The target is bS16, a protein of the small subunit of the bacterial ribosome. Its binding site runs from a patch of strands and loops along a long helix, and the binder is a 72-residue minibinder with two helices. All structures and outcomes here come from a structural model, so they are plausible predictions that no experiment has checked.

Target sequence: MVKIRLARGGAKKKPFYSIVATDSRKRRDSAYIERIGYFNPVARGQEVRLTIEEDRLEYWTSKGAQTTDRVKQLIKEFRDPSIREKRVAAQQMRAEAVAKKLAAEAKAKADEEAAAAAAEAEAKEATKAEAESATEEAPTEEEKPTE

Starting binder: DIRRIIRRIRRLIRRIRRLIKYIEKNADDLDDDKQFEAFEKIQYGKLLIKKLTRLIKRLKRLIRKLRHHHHH

The two are predicted to dock like this:
Amino acid sequence: MVKIRLARGGAKKKPFYSIVATDSRKRRDSAYIERIGYFNPVARGQEVRLTIEEDRLEYWTSKGAQTTDRVKQLIKEFRDPSIREKRVAAQQMRAEAVAKKLAAEAKAKADEEAAAAAAEAEAKEATKAEAESATEEAPTEEEKPTE
Amino acid sequence: DIRRIIRRIRRLIRRIRRLIKYIEKNADDLDDDKQFEAFEKIQYGKLLIKKLTRLIKRLKRLIRKLRHHHHH
């Protein structure tokens, strides 16, 4: 039975995948029958990220070959690039939402600290004003008793 | 206190880094489809660390601004 799957190559931190037709009855590390494309998840600049030979894909699927879930997703993204664009945008939005929630928490804390500092400053001015009023108690003028 | 929030964010970044290292160490034992899934999790973790690191820098500026205000 033929299976269409990813076969990893490349460096440990720079993965590169061949999309291959392989005999599922053989060991996983056995030679594959045919490479029908590749996927470079770290492609930069003008490097091609994803290539699938559709005529070879159709040939093997017409022979009953099954594709893994990941290869199915790559086929969809190859045929419609907007699928990947939406996935990447959603990922960016998720990461930004986490940062935004923490930023909002920090802003609320900063506002709380500013309010506390303002209240403390107000209390200090009130205490100073009371002390000044206490030192300005009207001295009692001596009045002569009158007849 | 904002410093407590910064410490919490730093702990989160350390947790994410440990998870990335764990995934990288164990990725060679996974089948190729799962290795790609592991790689995508690593990329998301790196993206999140980047955004959180930028947030820490903004919060440090905010702390300095609040301290300057209190010294006047």

Each step makes one or two replacements in the template, the best design so far, and is judged against it.

## Step 1: Glu24 and Leu55

What happens with p.Glu24Ile + p.Leu55Asp, one in each helix? Computed binding goes down sharply, so the starting design remains the template. Leu55 packs against target Leu102 and Ala103, whereas aspartate only grazes target Ala99. Position 24 loses just a faint touch on target Lys13. A charge facing a nonpolar surface is the likelier culprit, though the pair is not separated.

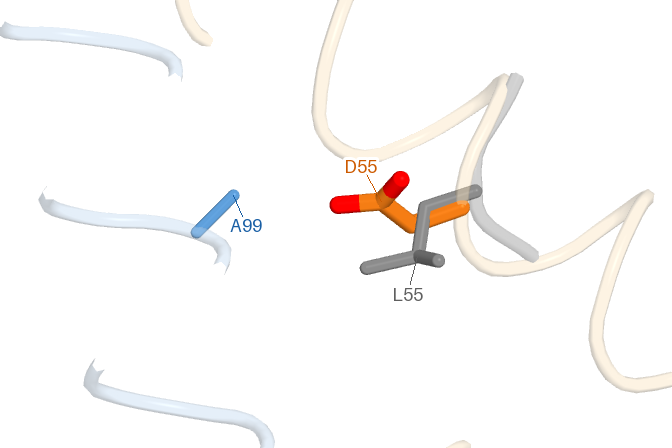
p.Leu55Asp near target Ala99, with the old binder laid onto the new pose, the old side chain gray, the new one orange and target residues blue. The close-ups each come from a single predicted structure, whose polar contacts are dashed; a bond that most other predictions lack is treated as absent in the text.

## Step 2: Leu47 and Leu52

How does the second helix take p.Leu47Tyr + p.Leu52Arg? This version is predicted to bind far worse and is dropped. In the template, Leu47 rests on target Gln91, Gln92 and Ala95, and Leu52 brushes target Leu102. The model cannot place the variant reliably, so no new contacts explain the loss.

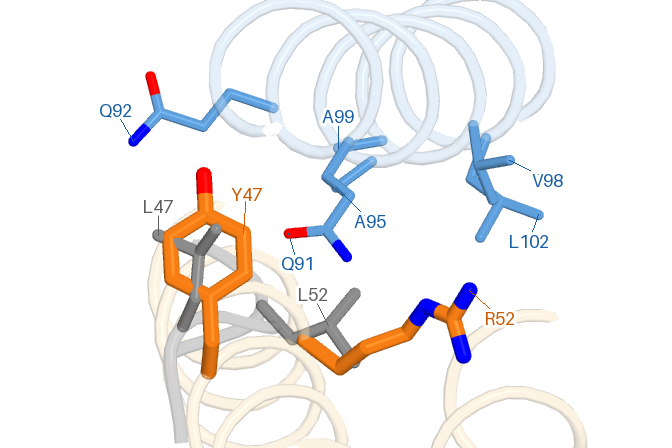
p.Leu47Tyr + p.Leu52Arg with target Gln91, Gln92, Ala95, Val98, Ala99 and Leu102.

## Step 3: Lys21 and Asp32

What follows from p.Lys21Arg + p.Asp32Pro? The pair is predicted to boost binding and becomes the template. Position 21 has no lasting target contact in either form. Asp32 makes salt bridges to target Arg5 and Arg28 and a hydrogen bond to the backbone of target Arg8; proline gives these up and packs on target Leu6 and Tyr17. Its rigid ring may suit both this patch and the start of the second helix.

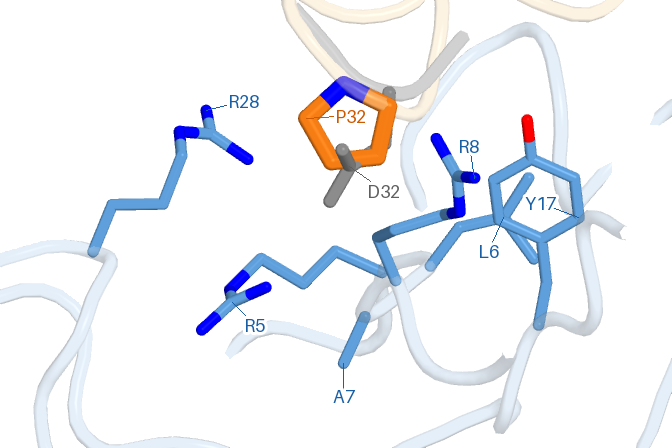
p.Asp32Pro with target Arg5, Leu6, Arg8, Tyr17 and Arg28.

## Step 4: Ile5 and Pro32

And if the template receives p.Ile5Leu + p.Pro32Lys? The result is expected to be a weaker binder and is set aside. Leu5 keeps isoleucine's contacts with target Glu105 and Ala106 but misses target Lys109. Lys32 trades proline's packing for a salt bridge to target Asp29, and brings its positive charge close to target Arg5, probably at a cost.

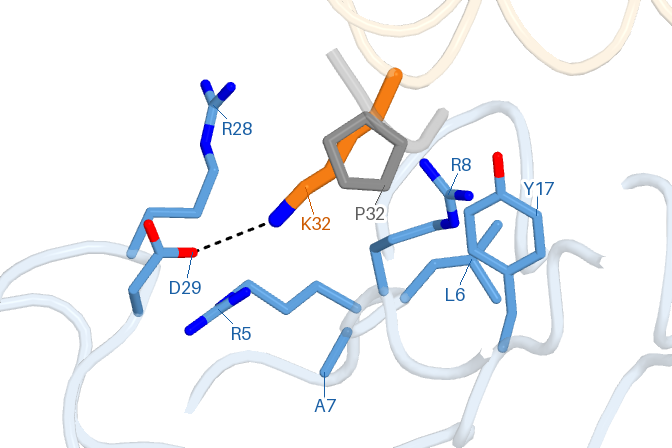
p.Pro32Lys with target Arg5, Leu6, Tyr17 and Asp29.

## Step 5: Ile5 and Ala27

What do p.Ile5Val + p.Ala27Phe do in the first helix? Computed binding goes up, and both carry forward. Of isoleucine's partners, target Glu105, Ala106 and Lys109, valine keeps only Ala106. Phe27 lightly touches target Arg8, Pro15 and Tyr17, which alanine does not reach, and binder Pro32 adds packing on target Ala7. These modest shifts do not reveal which replacement helps.

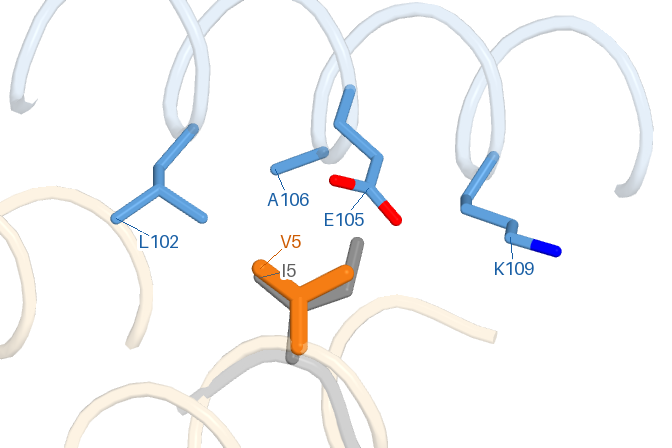
p.Ile5Val with target Leu102, Glu105, Ala106 and Lys109.

## Step 6: Leu55

How does an aromatic ring fare in p.Leu55Phe? It scores below the template and is not kept. Leucine spans target Ala99, Leu102 and Ala103, while phenylalanine holds only Ala103. The first helix also shifts, with binder Val5 moving from target Ala106 to Lys107. The ring seems too bulky for the helices to sit together as before.

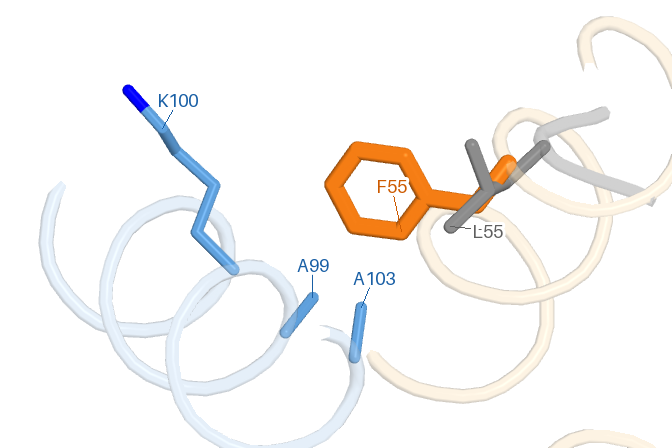
p.Leu55Phe with target Ala99, Lys100 and Ala103, the old binder laid onto the new pose.

## Step 7: Glu37 and Phe39

What comes of adding positive charge through p.Glu37Arg + p.Phe39Lys? The change is predicted to diminish binding, and the template stands. Glu37's salt bridge to target Arg70 gives way to two like charges side by side. Binder Phe39 covers the nonpolar target loop residues Pro41 and Val42, whereas lysine hardly reaches Val42. Either loss could account for the result.

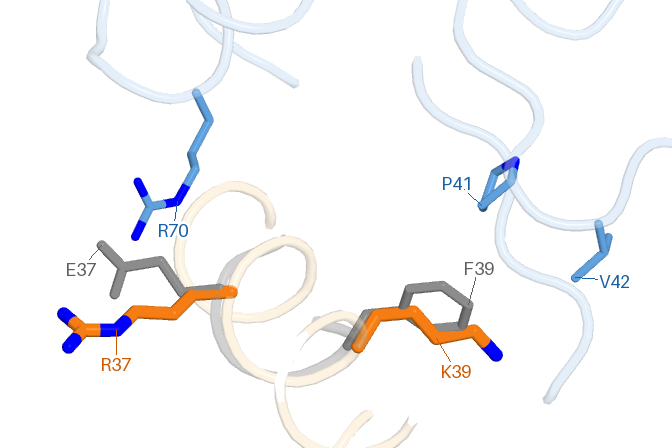
p.Glu37Arg + p.Phe39Lys with target Pro41, Val42 and Arg70.

## Step 8: Phe27 and Lys51

Where do p.Phe27Leu + p.Lys51Arg lead? The design is predicted to bind worse, so neither stays. Leu27 lacks the ring's light contacts with target Arg8, Pro15 and Tyr17. Arg51 preserves lysine's salt bridge to target Glu96 and its packing on target Ala95, but no longer packs on Glu96. Both differences are small, and the cause is unclear.

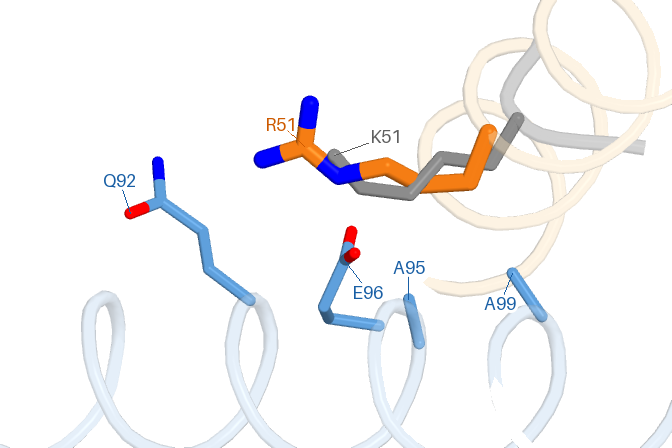
p.Lys51Arg with target Gln92, Ala95, Glu96 and Ala99.

## Step 9: Arg8

What about exchanging one basic residue for another in the first helix, p.Arg8Lys? Computed binding is essentially unchanged, and the template keeps arginine. Lysine retains the salt bridge to target Glu105 and adds packing on target Leu102. Either positive side chain appears to serve.

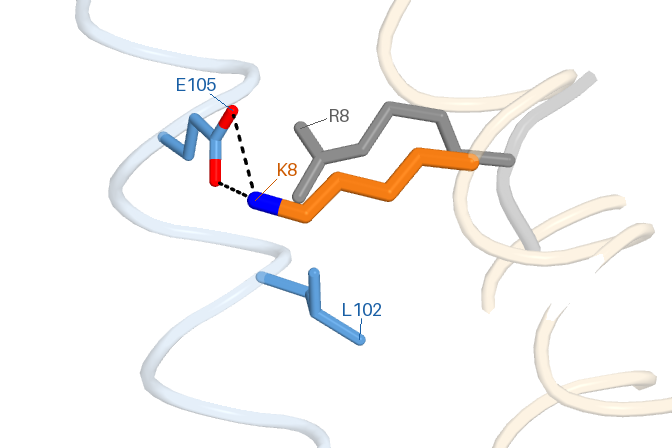
p.Arg8Lys with target Leu102 and Glu105.

## Step 10: Asp33 and Tyr44

What is the effect of p.Asp33Trp + p.Tyr44Phe in the second helix? This design scores far below the template and is discarded. Trp33 still packs on target Arg70 but loses aspartate's hydrogen bond to target Thr68. Phe44 keeps tyrosine's contacts with target Arg94 and Ala95 but not Gln91. Each replacement removes a polar group, and either may matter.

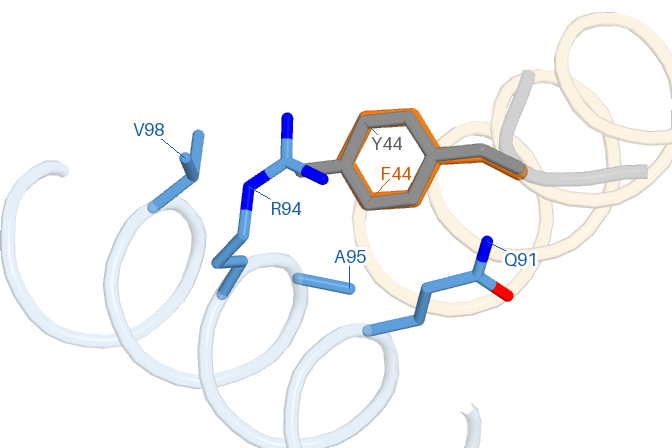
p.Tyr44Phe with target Gln91, Arg94, Ala95 and Val98.

## Step 11: Pro32

How does a small polar side chain do in p.Pro32Ser? Computed binding goes down, so proline stays. Serine still meets target Leu6 and Tyr17 but loses target Ala7 and Arg8, and binder Gln35 loses its hydrogen bond to that arginine. This single replacement shows that proline itself contributes, perhaps by holding its neighbours in place.

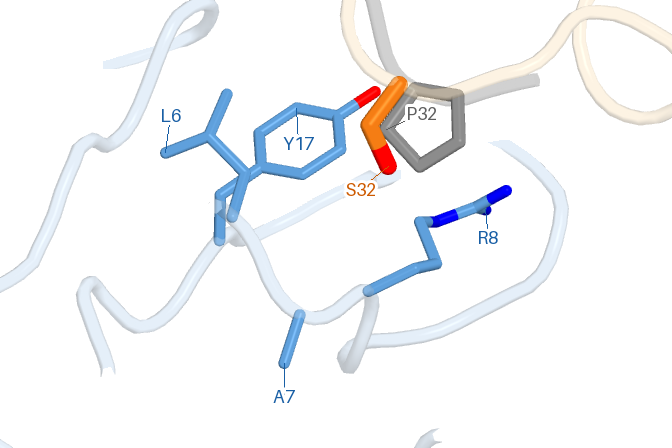
p.Pro32Ser with target Leu6, Ala7, Arg8 and Tyr17.

## Step 12: Leu55 and Leu59

What happens one helical turn apart with p.Leu55Ala + p.Leu59Gln? The variant is expected to be a weaker binder and is left behind. The leucines cover target Ala99, Leu102, Ala103 and Ala106, while neither new residue keeps a steady contact. The first helix shifts too. Target alanines offer little side chain of their own, so the binder probably has to supply the nonpolar bulk.

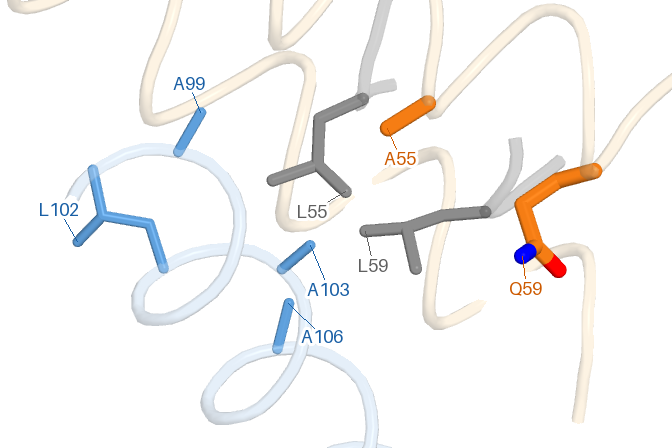
p.Leu55Ala + p.Leu59Gln with target Ala99, Leu102, Ala103 and Ala106.

## Step 13: Asp28 and Lys51

How do p.Asp28Glu + p.Lys51Met compare? They score about level with the template, which is retained. Glu28 maintains the salt bridge to target Arg8 and adds packing on target Lys12. Met51 gives up the salt bridge to target Glu96 but packs on target Gln92, Ala95 and Glu96. Packing may substitute for charge here, unless the two replacements offset each other.

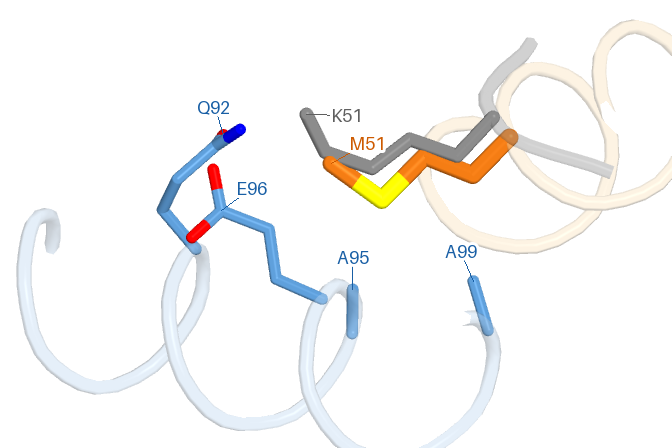
p.Lys51Met with target Gln92, Ala95, Glu96 and Ala99.

## Step 14: Phe36 and Leu48

What do p.Phe36Asp + p.Leu48Trp bring to the second helix? Computed binding goes down steeply, and the pair is rejected. Asp36 keeps contact with target Phe39 and Arg70 and even gains a salt bridge to the latter. Trp48 meets target Ala95 and Val98 as leucine does, but binder Tyr44 loses its packing on target Arg94 and Ala95, and binder Lys51 on Ala95. Tryptophan may crowd its neighbours, and aspartate may be poorly solvated beside an aromatic ring.

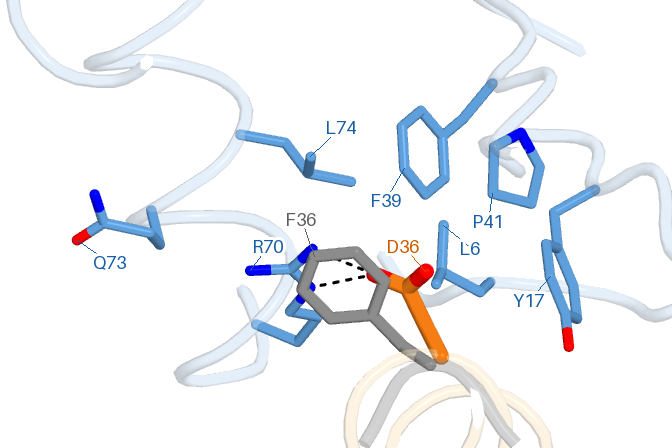
p.Phe36Asp with target Tyr17, Phe39 and Arg70.

## Step 15: Ile9

Does side-chain branching matter in p.Ile9Leu? The leucine version is predicted to bind worse, so isoleucine remains. Position 9 moves from target Leu102 to Ala103 and Ala106, and binder Ile2 and Val5 lose target Ala110 and Ala106, respectively. Similar shifts in steps 6 and 12 suggest that the placement of the first helix is easily disturbed.

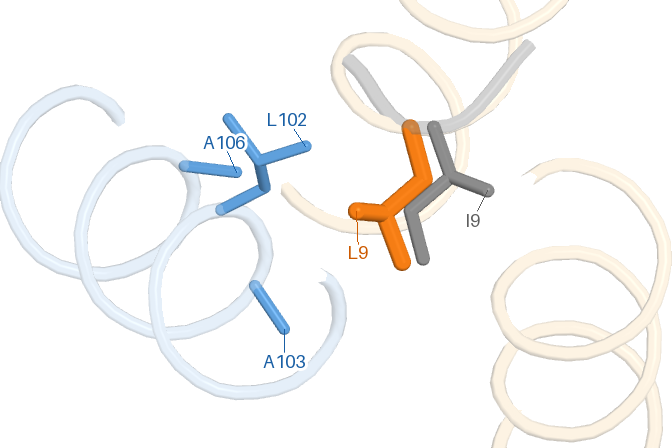
p.Ile9Leu with target Leu102, Ala103 and Ala106, the old binder laid onto the new pose.

## Step 16: Glu37 and Tyr44

How do two aliphatic residues perform in p.Glu37Ile + p.Tyr44Leu? They are predicted to diminish binding and are not adopted. Ile37 cannot form the salt bridge to target Arg70 and scarcely touches it. Leu44 only skims target Gln91 and Arg94, where tyrosine packs on both and on Ala95. Added hydrophobicity apparently does not make up for lost charge pairing and reach.

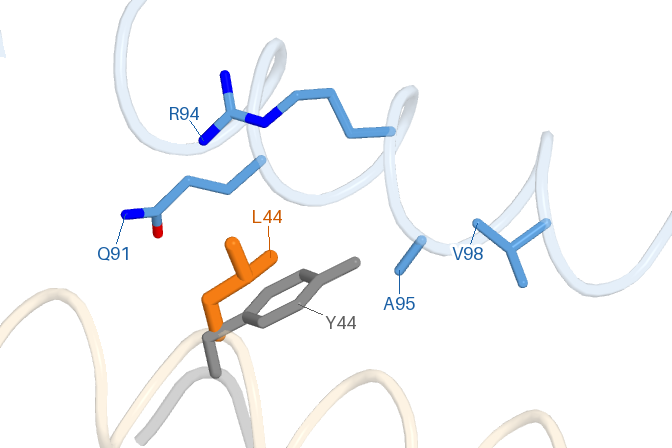
p.Tyr44Leu with target Gln91, Arg94, Ala95 and Val98.

## Step 17: Glu40 and Tyr44

What results from p.Glu40Ala + p.Tyr44Trp? The design is expected to be a much weaker binder, leaving the template in place. Ala40 loses the salt bridge to target Arg87, and Trp44 keeps only target Gln91 of tyrosine's partners. Every alternative to Tyr44 loses some packing, which suggests a specific fit, although each comes with a second replacement.

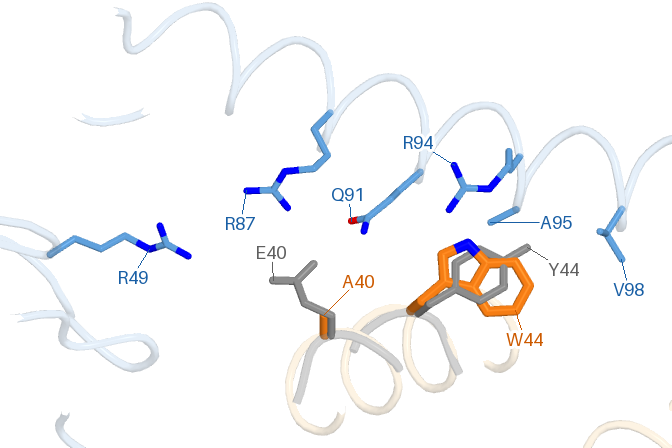
p.Glu40Ala + p.Tyr44Trp with target Arg87, Gln91, Arg94 and Ala95.

## Step 18: Phe36

What does a smaller nonpolar residue do in p.Phe36Val? It is predicted to bind better and becomes the template. Valine keeps the packing on target Phe39 and Arg70 and adds target Tyr17, while binder Glu40 gains a salt bridge to target Arg70. A compact side chain may let this region settle together without introducing a charge, as aspartate does.

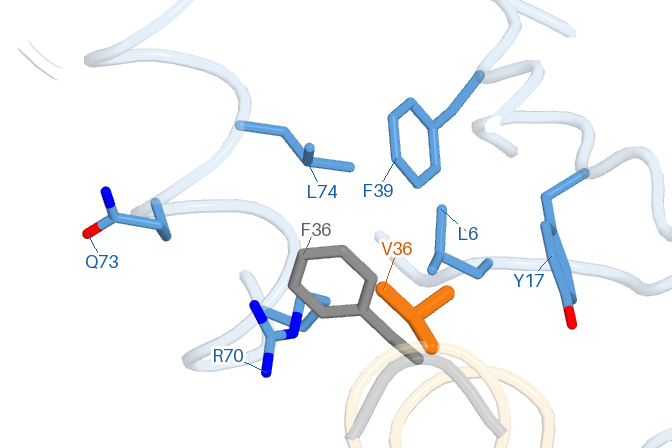
p.Phe36Val with target Leu6, Tyr17, Phe39 and Arg70.

## Step 19: Leu52 and Leu55

What about the beta-branched pair p.Leu52Ile + p.Leu55Val? Computed binding holds about steady, and the template is unchanged. Ile52 packs on target Ala99 and Leu102, which leucine only brushes. Val55 keeps target Ala99 and Ala103 but lets go of Leu102. One position plausibly covers what the other gives up.

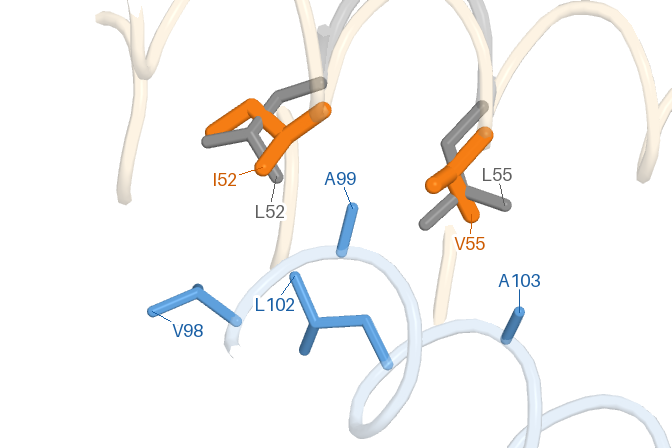
p.Leu52Ile + p.Leu55Val with target Val98, Ala99, Leu102 and Ala103.

## What the predictions favor

The best design comes from step 18 and carries p.Ile5Val + p.Lys21Arg + p.Ala27Phe + p.Asp32Pro + p.Phe36Val. It is predicted to bind far better than the starting design, and its interface is modelled with confidence.

Final binder: DIRRVIRRIRRLIRRIRRLIRYIEKNFDDLDPDKQVEAFEKIQYGKLLIKKLTRLIKRLKRLIRKLRHHHHH

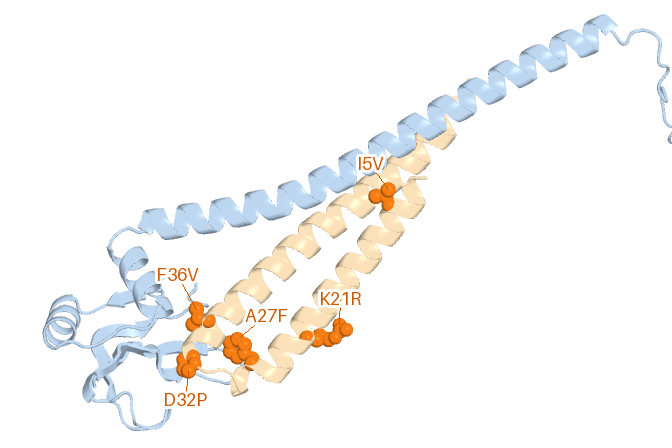
The final complex, with the target pale blue, the binder pale orange and side chains that differ from the start as orange spheres.

At the target's strands and loops, the predictions favor compact nonpolar residues at binder positions 32 and 36: proline against target Leu6, Ala7, Arg8 and Tyr17, and valine against target Tyr17, Phe39 and Arg70. Binder Phe39 covers target Pro41 and Val42. Acidic residues suit the surroundings, with binder Asp28 facing target Arg8, Asp33 facing Thr68, and Glu40 facing Arg70 and Arg87. Glu37 also seems worth keeping, though its salt bridge is absent from the final model.

Along the target's long helix, the predictions favor binder Tyr44 followed by medium-sized aliphatic residues at 47, 48, 55 and 59, with Val5 and Ile9 from the first helix. Binder position 8 takes arginine or lysine opposite target Glu105, and position 51 takes lysine or possibly methionine opposite target Glu96.

The models argue against positive charge near target Arg5 and Arg70, and against large rings, polar groups or alanine in the binder's leucine stripe. The evidence is clearest for binder Ile9, Pro32, Val36 and Leu55, where single replacements change computed binding, while most other preferences are inferred from paired changes.